An antibody Fv against a DinB-like protein

A histidine sits on one helix of this site, a turn along from a glutamine and an arginine, while another part of the site is an acidic stretch at the end of the chain. The target is a DinB-like domain-containing protein from Ferroacidibacillus organovorans. Every structure and outcome here is a computer prediction, with no experiment to confirm it.

The target sequence is: MFVTDKTMNLFLRISEYRVVGNYLPKVRRCLDSLNTQQLWEHETHEANSVGGILLHICEQFDRHTARYNQVGTVTAAGIEDYFPDMGLSPEELVAKIEETFTAWQRAIHELLSDESRVVDLFSIYHLIEHTSYHLGQIVDRVQRKTGESFQFVQKDLNERSLRAIVEDETVE

The starting Fv is: VH: EVQLVESGGGLIQPGGSLRLSCAASGLTIGRYRMSWVRQAPGKGLEWVSVIKKSGKTEYADSVKGRFTISRDNSKNTLYLQMNSLRAEDTAVYYCARTYNGKYSWGQGTLVTVSS VL: DIQMTQSPSSLSASVGDRVTITCQASQDVIFLLNWYQQKPGKAPKLLIYDSVILDTGVPSRFSGSGSGTDFTFTISSLQPEDIATYYCQQLISTPRTFGQGTRLEIK

Numbering is sequential along each chain, and residues not marked heavy or light are the target's. At the start, the heavy chain holds the tail from E167 to V171. The light chain lies across the helices, with CDR-L1 near Y17 and CDR-L2 near that histidine, H109. Each design is made from the best so far, the working design, and compared with it.

Heavy R31→K, in CDR-H1, leaves predicted binding unchanged. The arginine only grazes T170 and V171, and the lysine grazes V171, so little is traded. Light L32 picks up a contact with I165, but the working design stays as it is.

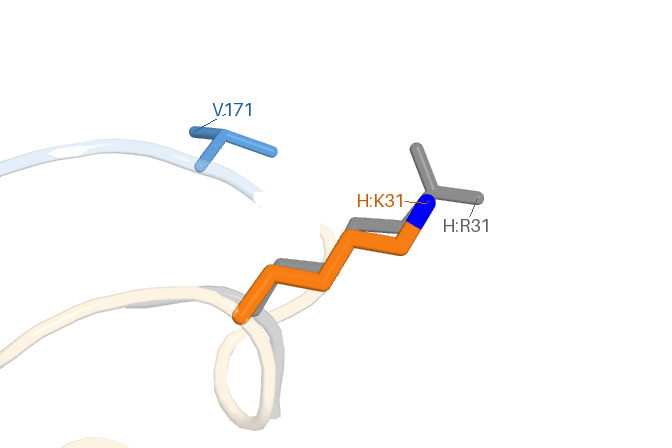
Heavy R31→K beside target V171, with the old side chain gray, the new one orange and the target blue. Only one of the repeated predictions is pictured each time, with dashes for its possible hydrogen bonds; the discussion ignores those that don't recur across predictions.

With heavy T98→E, in CDR-H3, computed binding goes down sharply. The threonine lies at the edge of E169, and the glutamate cannot be placed reliably. An added negative charge may be unwelcome so near the acidic tail.

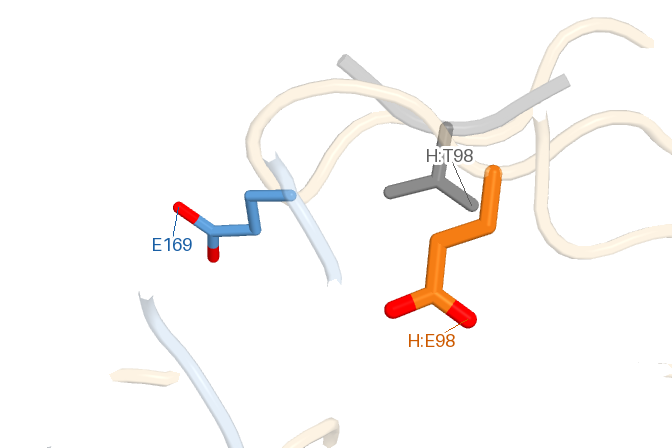
Heavy T98→E near target E169.

Heavy Y32→D comes out behind in the prediction. This CDR-H1 tyrosine rests against V171, whereas the aspartate's position is uncertain. A short, charged side chain is probably a poor partner for a valine flanked by acids.

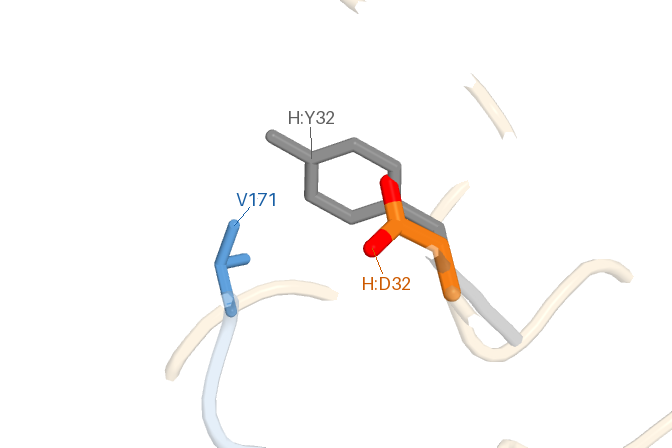
Heavy Y32→D near target V171.

Heavy S54→K, in CDR-H2, is predicted to bind about as well as before. Neither side chain makes a lasting contact with the target. Light L32 again reaches I165, and the substitution is set aside.

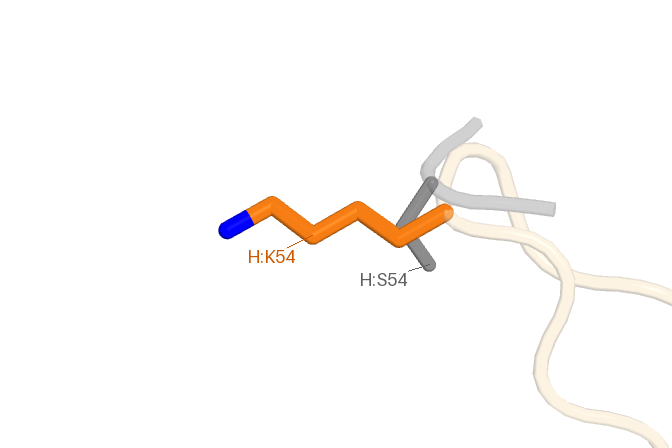
Heavy S54→K, with no target residue close enough to draw.

Heavy Y32→F comes out level in the prediction and is not kept. Phenylalanine meets V171 more lightly than tyrosine does. Taken with the aspartate result, this suggests that the ring matters more than its hydroxyl.

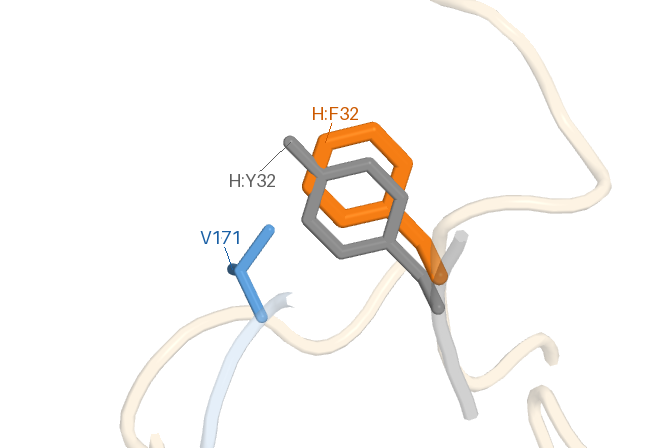
Heavy Y32→F beside target V171.

Heavy R33→N is expected to be a stronger binder and becomes the working design. The CDR-H1 arginine forms a salt bridge with D168, while the asparagine hydrogen-bonds to that residue's backbone. Heavy K52 takes over the salt bridge, so the shorter side chain may let the aspartate be held in both ways. Light I30 gains contact with L157, and light D50 settles against H109. In exchange, heavy K53 loses its hydrogen bond to the E167 backbone and its packing with D168, and heavy N100 loses its backbone bond to E169.

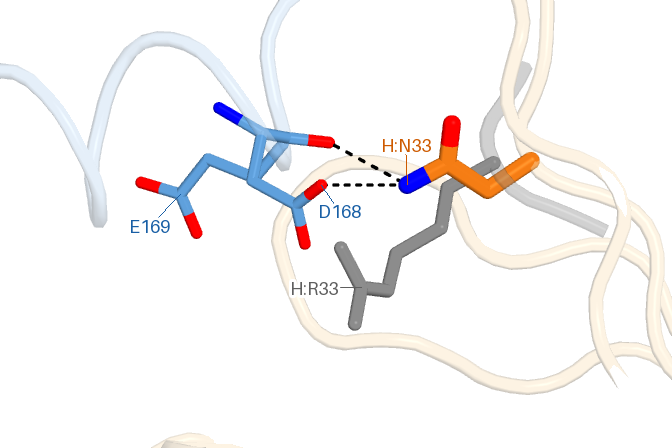
Heavy R33→N with target D168 and E169.

Predicted binding is much weaker with light F31→Q. This CDR-L1 ring lies across E16, Y17 and V20. Glutamine keeps V20 and hydrogen-bonds to Q105, but gives up the rest. Nearby, light D50 loses its packing with H109 and light V52 its packing with Q105 and R106. New contacts from light D50 to Y17 and light L32 to I165 evidently do not make up for this.

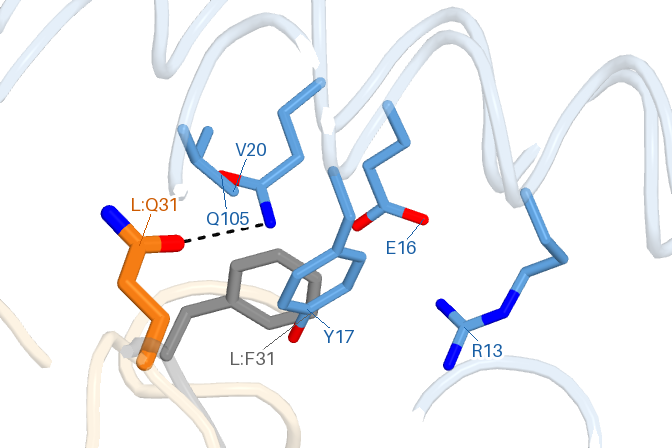
Light F31→Q among target R13, E16, Y17, V20 and Q105.

Light Y49→L, in the framework just before CDR-L2, falls far behind in the prediction. Both side chains merely brush H109, and light V52 loses its contact with R106. These small changes hardly explain so large a drop.

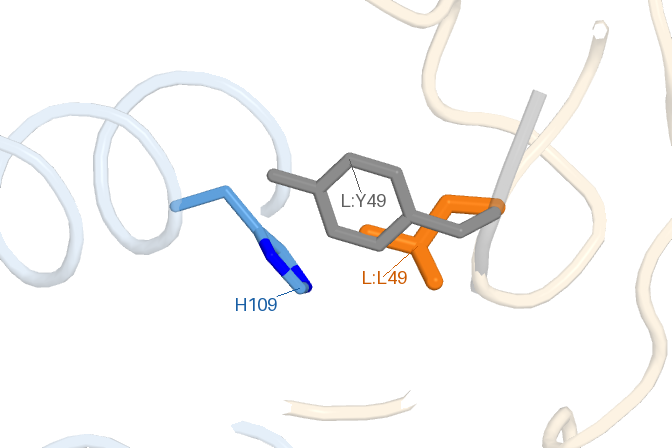
Light Y49→L beside target H109.

Light F31→I is predicted to bind much worse. The ring's fit against E16, Y17 and V20 gives way to no dependable placement. Since both a polar and an aliphatic replacement fare badly, this surface seems to favor a broad, flat side chain.

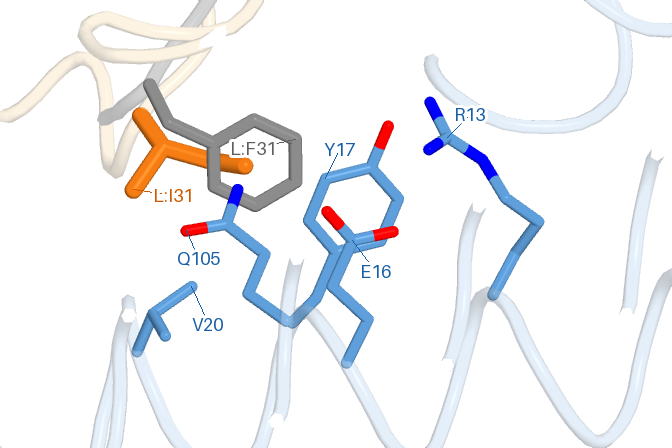
Light F31→I among target R13, E16, Y17, V20 and Q105.

When light L32→Y and light D50→R are made together, computed binding drops steeply. The leucine leans on Y17. The aspartate, though close to the like charge of E16, forms a salt bridge with R13 and hydrogen-bonds to H109. Neither replacement has a reliable position. Charge reversal beside R13 and added bulk beside Y17 are both plausible causes, and this design cannot separate them.

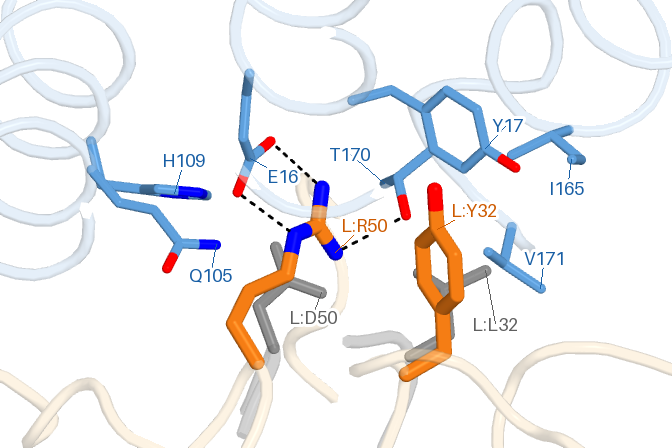
Light L32→Y and D50→R, with target residues including E16, Y17, Q105 and H109.

Light V52→I makes no real difference to predicted binding and is dropped. Either CDR-L2 residue nestles against T102, Q105 and R106, with a backbone hydrogen bond to R106. The extra carbon seems to fit without adding anything.

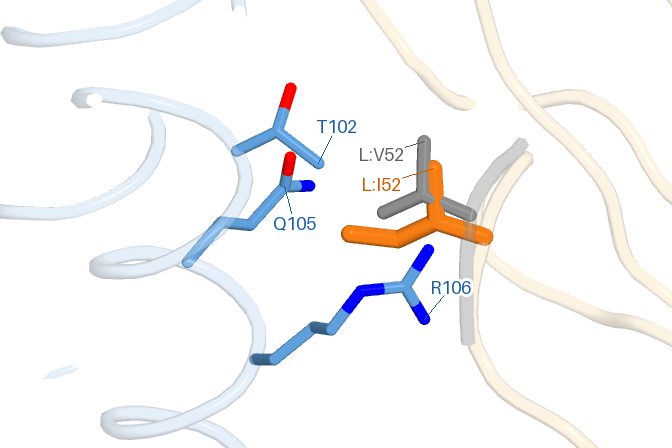
Light V52→I against target T102, Q105 and R106.

Next door, light I53→L is expected to be a far weaker binder. Isoleucine sits against R106 and H109, but leucine yields no trustworthy arrangement. The two are the same size, so the trouble may be shape, with leucine branching farther from the backbone.

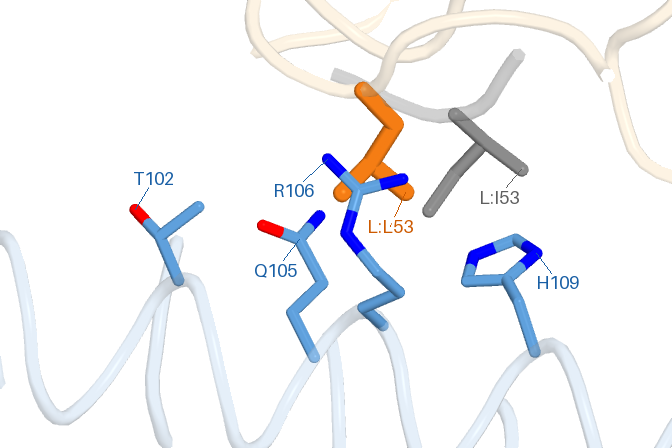
Light I53→L near target T102, Q105, R106 and H109.

Heavy S54→K together with light R96→Y comes out ahead in the prediction, and both pass into the working design. The lysine now reaches E172, where the serine has no stable partner. In CDR-L3, the arginine's salt bridge, by this stage with D168, gives way to a glancing tyrosine contact. Heavy K53 gains hydrogen bonds to the backbone of E167 and D168, and the backbone of light G64 gains one to R106. The tail may be better seated, but neither substitution can claim the credit, since the lysine was neutral alone in an earlier background and the tyrosine is untested alone.

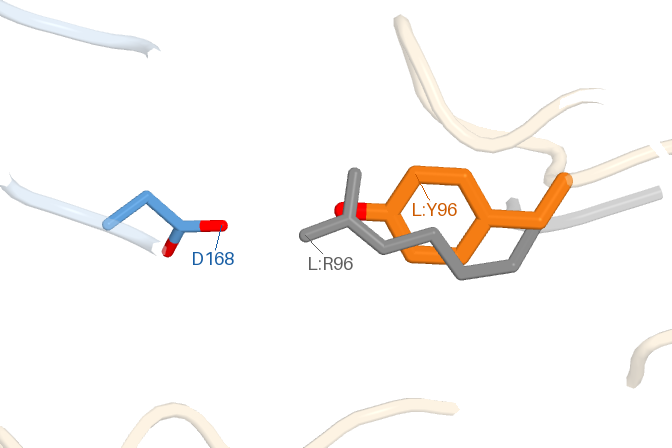
Light R96→Y beside target D168.

With light D50→W, predicted binding is far weaker. The aspartate pairs with R13 and hydrogen-bonds to H109, while the tryptophan cannot be located with confidence. A large, uncharged ring cannot supply the salt bridge and probably crowds this polar spot.

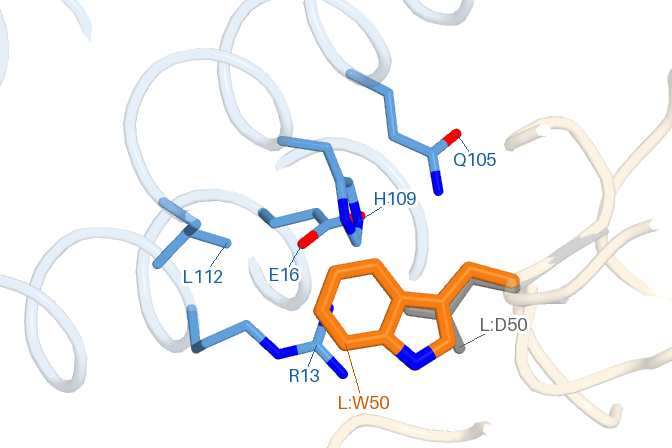
Light D50→W, laid onto the earlier design's pose, among target R13, E16, Q105, H109 and L112.

Light Y49→S is predicted to bind worse. The tyrosine's faint touch on H109 disappears. Leucine keeps that touch and also fares poorly, so the contact is not the explanation; perhaps the ring supports the neighboring loop.

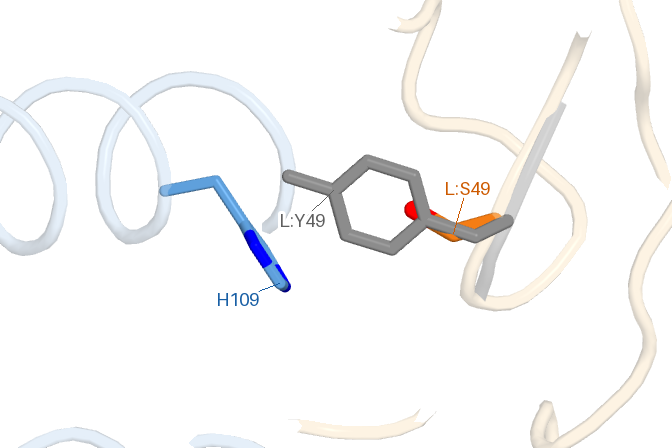
Light Y49→S near target H109.

With light I53→S, computed binding goes up, and the serine joins the working design. It gives up isoleucine's contact with R106 but stays against H109 and adds a hydrogen bond to it. Light I30 also gains contact with V20. Set beside the leucine result, this suggests a tight spot that suits a small polar group able to engage the histidine.

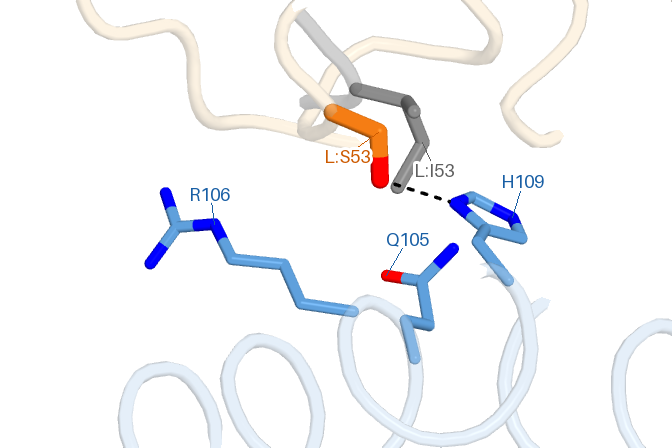
Light I53→S with target Q105, R106 and H109.

Light L32→V with light Y96→W scarcely moves predicted binding, and neither is kept. Valine meets Y17 as leucine does, and tryptophan skims D168 as tyrosine does. Heavy N33 loses a hydrogen bond to D168, while light D50 is no longer close to E16, so small effects may cancel.

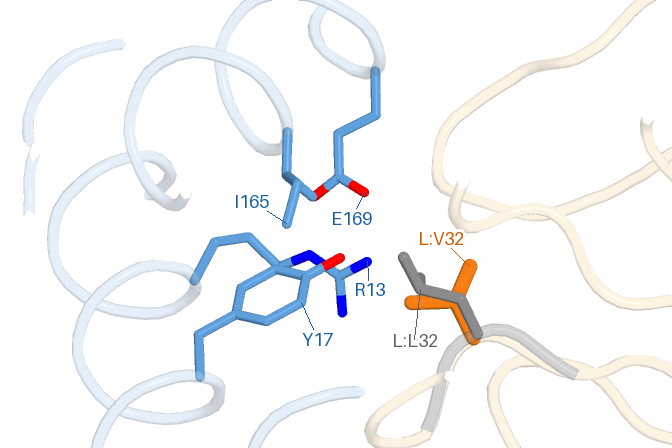
Light L32→V among target R13, Y17, I165 and E169.

The best design overall carries heavy R33→N and S54→K with light I53→S and R96→Y. It is predicted to bind far better than the starting Fv, and its interface is modelled with confidence.

Its sequence is: VH: EVQLVESGGGLIQPGGSLRLSCAASGLTIGRYNMSWVRQAPGKGLEWVSVIKKKGKTEYADSVKGRFTISRDNSKNTLYLQMNSLRAEDTAVYYCARTYNGKYSWGQGTLVTVSS VL: DIQMTQSPSSLSASVGDRVTITCQASQDVIFLLNWYQQKPGKAPKLLIYDSVSLDTGVPSRFSGSGSGTDFTFTISSLQPEDIATYYCQQLISTPYTFGQGTRLEIK

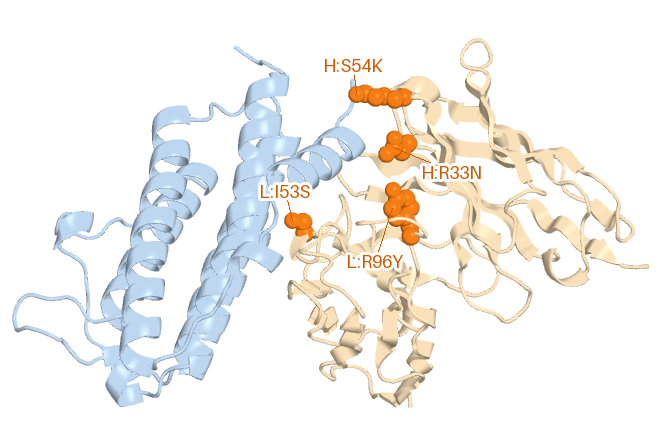
The whole final complex, with the target pale blue, the binder pale orange and the side chains that differ from the start as orange spheres.

On the helices, the predictions favor an aromatic ring at light 31 over E16, Y17 and V20, and aspartate at light 50 facing R13. They favor valine or isoleucine at light 52 against T102, Q105 and R106, serine at light 53 to hydrogen-bond with H109, and tyrosine kept at light 49. Along the tail, they favor asparagine at heavy 33 and the lysines at heavy 52 and 53, which hold D168 and the surrounding backbone, with an aromatic ring at heavy 32 beside V171. They argue against acids at heavy 32 or 98, loss of the rings at light 31 or 49, a bulky replacement at light 50, and leucine at light 53.